# Fitting a nanobody to a DUF11 domain

The nanobody covers a patch of strands and neighbouring loops on a DUF11 domain-containing protein from Bacilli. This surface is rich in lysines, with glutamates, leucines, prolines and a histidine among them.

Target sequence: KPEAIITPEYKNGKIKAEKTVNNPAPKLGEEVEYRITFRNVVEHGKLAKVKIKDELPNSLEFVEGSERAEGDNPKPLHVKVKNGIVLAEYPEITDTKERSIIFKAKV

Starting nanobody: QVQLVESGGGLVQAGGSLRLSCAASGRTVSDFVTGWFRQAPGKEREFVAAIGEGDGGTYYADSVKGRFTISRDNAKNTVYLQMNSLKPEDTAVYYCAADSEGLWDADDPSEYQYWGQGTQVTVSS

All structures and changes in binding here are computed from modelled interfaces, not measured. Numbering runs sequentially along each chain rather than following an antibody scheme, and residues belong to the binder unless marked as the target's.

## 1. D105E

In CDR3, D105 forms a salt bridge with target K49 but lies near the like charges of target E9 and E89. What does a longer acid do here?

Result: The mutant ranks worse than the starting design, which remains the running best. No reliable pose emerges, but the extra length may misplace the charge.

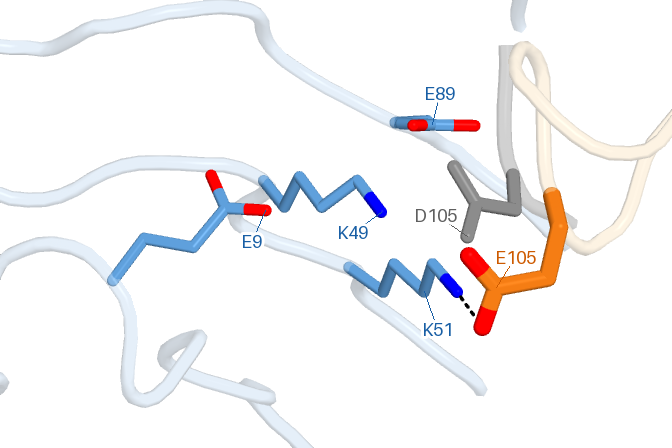
D105E beside target E9, K49, K51 and E89, with the old side chain gray, the new one orange and target residues blue. Here and below, any dashes link polar atoms that lie close in one sampled model; only those that persist from model to model count as bonds in the text.

## 2. T58Y, E101L, L103R

CDR2's T58 grazes target P91, while CDR3's E101 and L103 make backbone hydrogen bonds to target K82 and H78, respectively. How much do their side chains matter?

Result: Predicted binding is about the same, and the mutations are dropped. R103 keeps its bond, as a backbone contact can. Y58 and L101 find no lasting partner, and V33 and E53 lose their packing, so the contacts leave the tie unexplained.

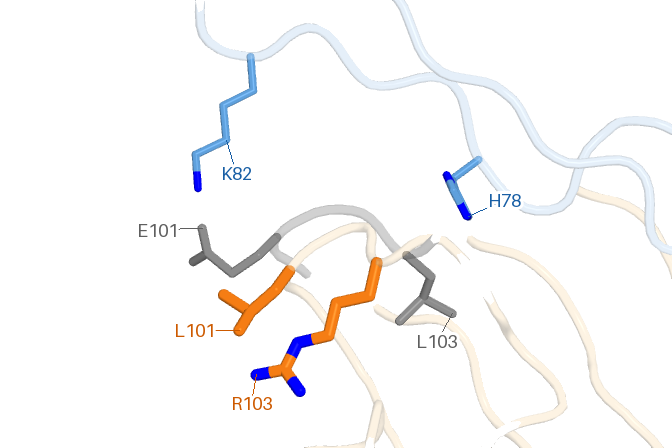
L103R and E101L with target H78 and K82.

## 3. V33I, G56A, L103I

V33 in CDR1 rests against target L77 and H78, G56 in CDR2 brushes target K75 and P76, and L103 bonds to target H78. How do three modest changes of shape fare?

Result: They come out behind in the prediction, with no dependable pose. Crowding is plausible, though no single mutation can be blamed.

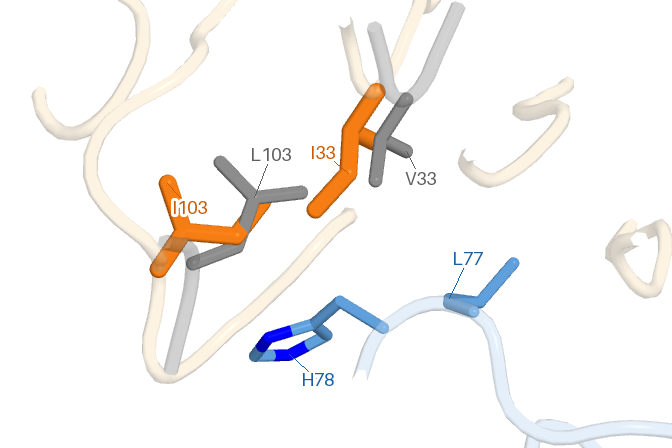
V33I and L103I with target L77 and H78.

## 4. E53M

CDR2's E53 pairs backbones with target L77, lies against target H78 and forms a salt bridge with target K80. Does uncharged methionine suit this spot?

Result: Predicted binding is weaker. The new contacts are uncertain, but losing the charge pair is a likely cause.

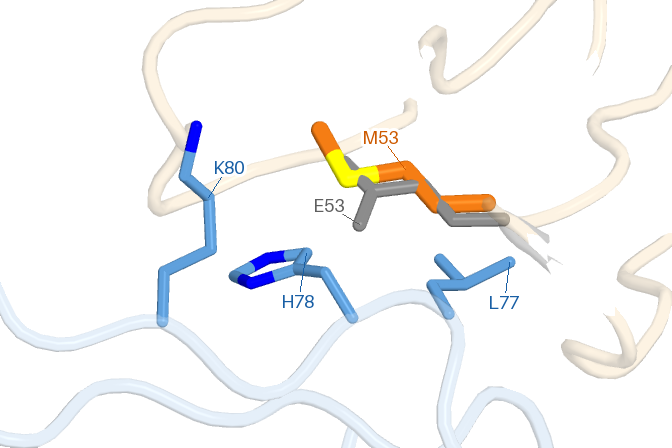
E53M with target L77, H78 and K80.

## 5. E101D

E101 holds target K82 through a backbone hydrogen bond. What if its side chain is shorter?

Result: The mutant ranks about level, so the starting design stays. D101 only skims target K82, while Y59 gains packing against target K49. Glutamate's reach appears dispensable here.

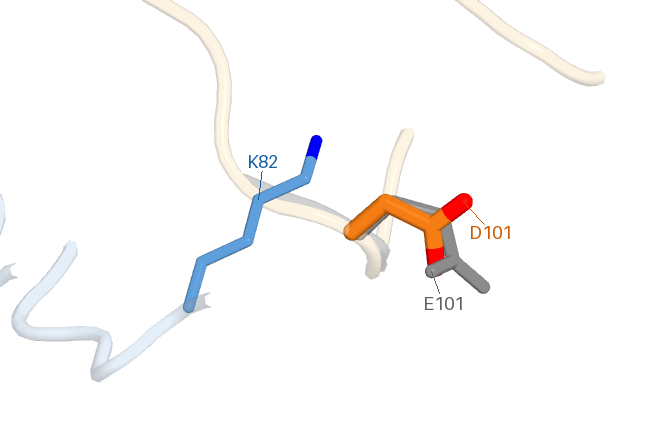
E101D with target K82.

## 6. G56V, Y59P, D105I

G56 brushes target K75 and P76, CDR2's Y59 leans on target P91, and D105 pairs with target K49. What happens with hydrophobic side chains at all three?

Result: The mutant ranks worse and cannot be placed reliably. Valine may crowd the loop, proline may distort the backbone, and isoleucine cannot form a salt bridge; any could contribute.

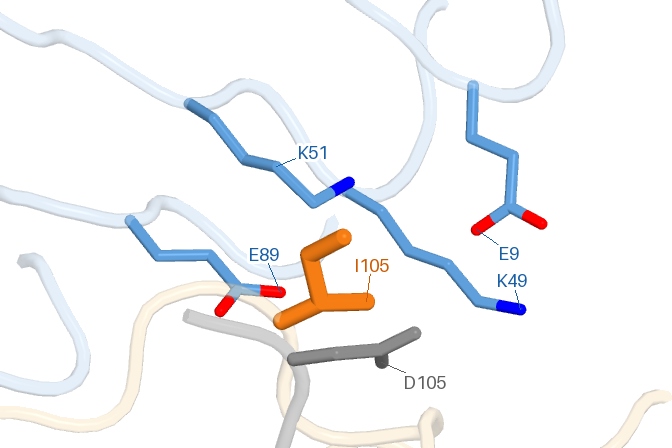
D105I with target E9, K49, K51 and E89.

## 7. A50V, T58I, E101S

A50 in CDR2 scarcely reaches target L77, T58 grazes target P91, and E101 bonds to target K82. What comes of a more hydrophobic CDR2 and a less acidic CDR3?

Result: This mutant comes out ahead in the prediction and becomes the running best. V50 now packs against target L77, while I58 has no stable contact. S101 only skims target K82, which gains a backbone hydrogen bond from G102, and W104 loses its own to target K51. The valine–leucine packing may help, but its effect is not isolated.

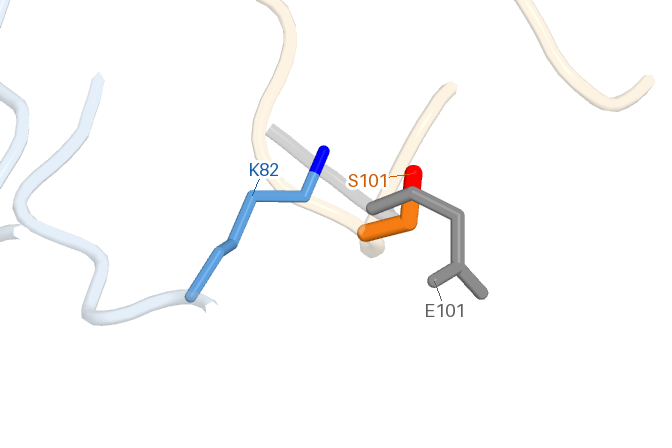
E101S with target K82.

## 8. I58L

The newly installed I58 makes no consistent contact with the target. Does moving its branch point matter?

Result: Predicted binding is stronger, and L58 is carried forward. It touches target L77 and P91 only lightly. Framework K65 no longer sits near the like charge of target K46, and W104 loses its packing against target L87. These shifts do not clearly explain the gain.

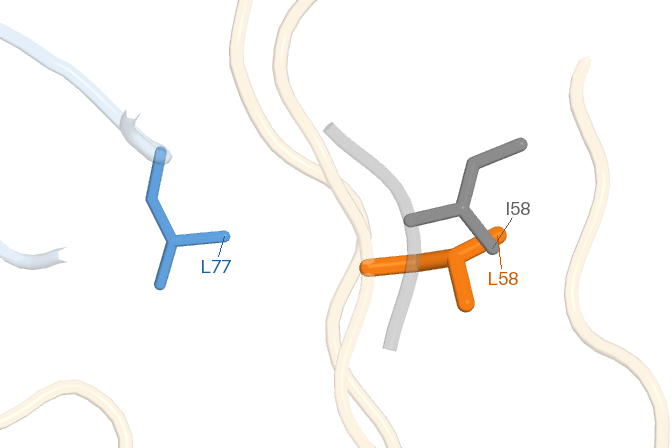
I58L with target L77.

## 9. E53Q, G57I, L58F

E53 engages target L77, H78 and K80, CDR2's G57 pairs backbones with target K75, and L58 grazes target L77 and P91. How does a bulkier, less charged loop fare?

Result: It ranks far worse than the running best, with no trustworthy pose. Losing the salt bridge may hurt, as may replacing a glycine where the two backbones meet.

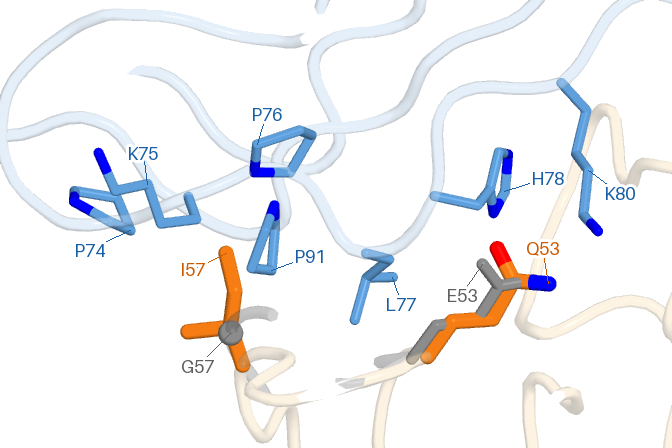
G57I and E53Q with target K75, L77, H78 and K80.

## 10. Y59W, W104F, D107G

Y59 lies against target K49 and P91. In CDR3, W104 covers target K51, I52 and K53, and D107 forms a salt bridge with target K49. What follows from resizing both aromatics and removing the acid?

Result: Predicted binding weakens. W59 keeps only target K49, F104 keeps only target K53, and G107 has no lasting contact. Reduced packing and the missing charge pair may share the blame.

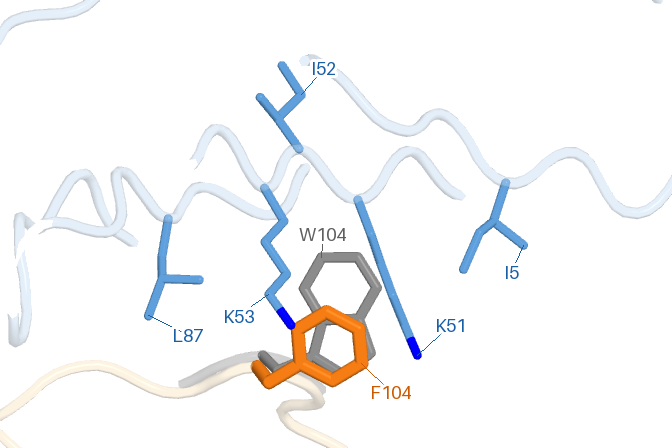
W104F with target I5, K51, I52, K53 and L87.

## 11. V33A

V33 still rests against target L77 and H78. What does trimming it to alanine do?

Result: The mutant comes out far behind in the prediction. Its pose is unresolved, but alanine is probably too short to preserve that packing.

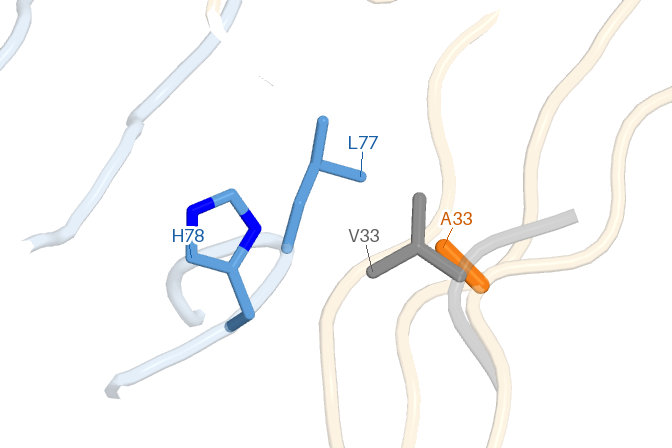
V33A with target L77 and H78.

## 12. G56I

G56 makes only glancing contact with target K75 and P76. How does a branched hydrophobic side chain fare there?

Result: Predicted binding is far weaker, and no reliable pose is found. The loop may need glycine's small size or backbone freedom, which also fits the mutants containing G56A and G56V.

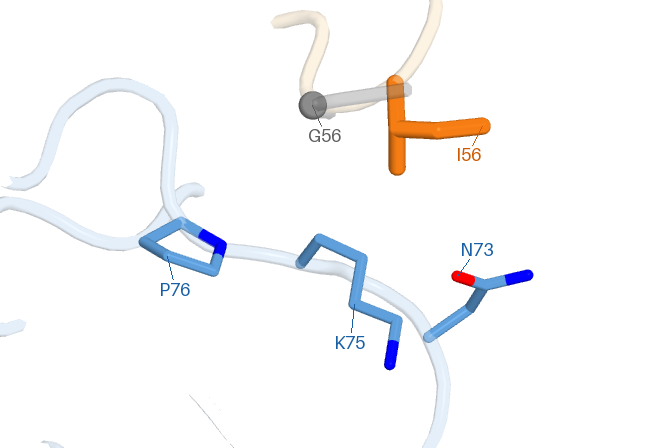
G56I with target N73, K75 and P76.

## 13. E53W, S101E, Q113N

E53 engages target L77, H78 and K80, S101 skims target K80 and K82, and CDR3's Q113 has no regular partner. What if the acid moves from 53 to 101, leaving tryptophan in its place, while 113 shortens?

Result: The mutant ranks far worse. W53 still lies against target H78 but loses both the backbone pairing and the salt bridge. V33's packing against target L77 and G102's bond to target K82 also disappear. Disruption around 53 is a plausible cause, though not isolated here.

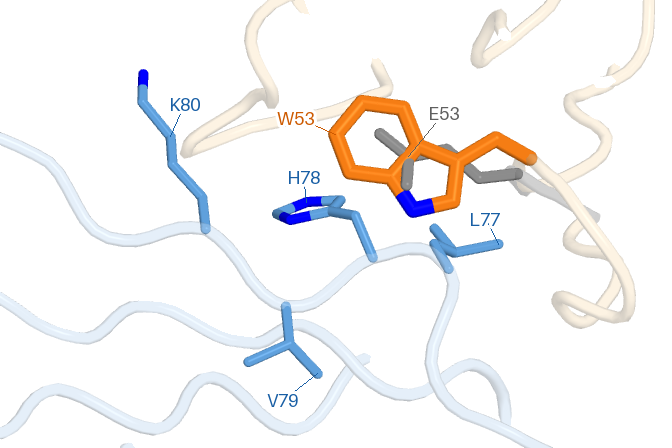
E53W with target L77, H78, V79 and K80.

## 14. Y59R

Y59 leans on target K49 and P91. What does a positive charge do beside that lysine?

Result: The mutant ranks better and becomes the running best. R59 retains both packing contacts and adds a salt bridge with target E89, which probably outweighs repulsion from target K49. Elsewhere, L103 gains packing against target H78, and D107 now sits near the like charge of target E89.

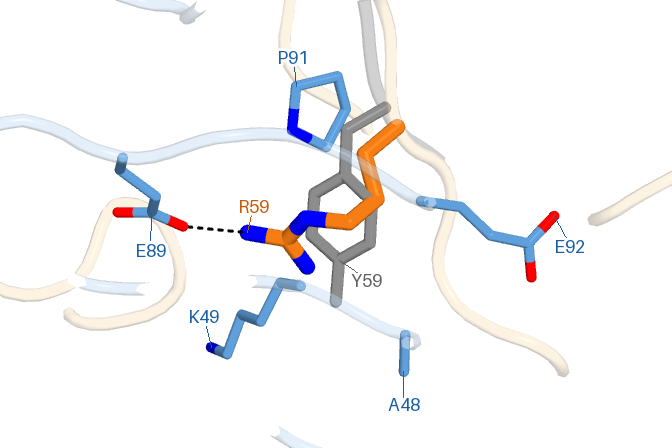
Y59R with target A48, K49, E89, P91 and E92.

## 15. G57E, L58V, S100T

G57 pairs backbones with target K75, L58 grazes target P91, and CDR3's S100 just reaches target K80. How does an acid near target K75 fare alongside two beta-branched residues?

Result: The combination comes out far behind in the prediction, without a dependable pose. Both mutants replacing G57 fare badly, hinting that glycine matters, but both carry other mutations.

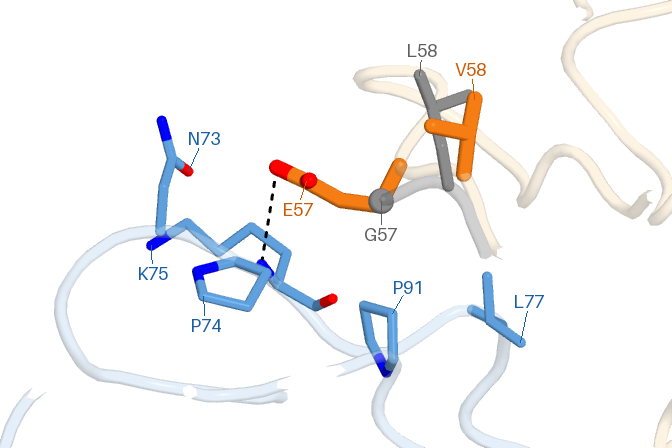
G57E and L58V with target N73, P74, K75, L77 and P91.

## 16. S101R, D105T, D107G

S101 skims target K80 and K82. D105 forms salt bridges with target K49 and K51, and D107 with target K49, yet both lie near target E89. What does a more positive CDR3 do?

Result: Predicted binding is far weaker, and the pose is uncertain. Removing two acids and adding arginine probably suits this lysine-rich surface poorly.

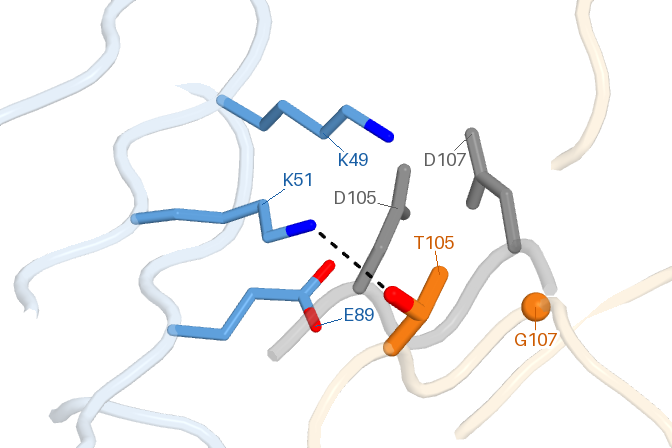
D105T and D107G with target K49, K51 and E89.

## What this target wants

The overall best is mutant 14, which carries A50V, T58L, Y59R and E101S. It ranks far better than the start, and its interface is predicted with confidence.

Final nanobody: QVQLVESGGGLVQAGGSLRLSCAASGRTVSDFVTGWFRQAPGKEREFVAVIGEGDGGLRYADSVKGRFTISRDNAKNTVYLQMNSLKPEDTAVYYCAADSSGLWDADDPSEYQYWGQGTQVTVSS

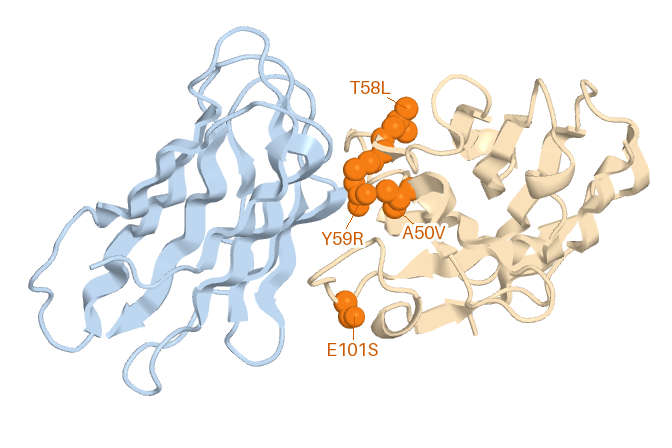
The final complex, with the target pale blue, the binder pale orange and side chains that differ from the start as orange spheres.

Around target L77 and H78, the predictions favor hydrophobic packing from V33, with V50 and L103 alongside, and glutamate at 53 to pair with target K80. They prefer glycine at 56 and probably at 57, beside target K75. Leucine outranks isoleucine at 58 for unclear reasons, while 101 appears tolerant.

Around target K49, K51 and E89, they favor complementary charges, with arginine at 59 and aspartate at 105. Aspartate at 107 and a broad tryptophan at 104 also look useful, though that evidence comes from combined mutations.

The predictions argue against shrinking V33, enlarging the glycines at 56 and 57, lengthening D105, or removing the acids that pair with the target's lysines.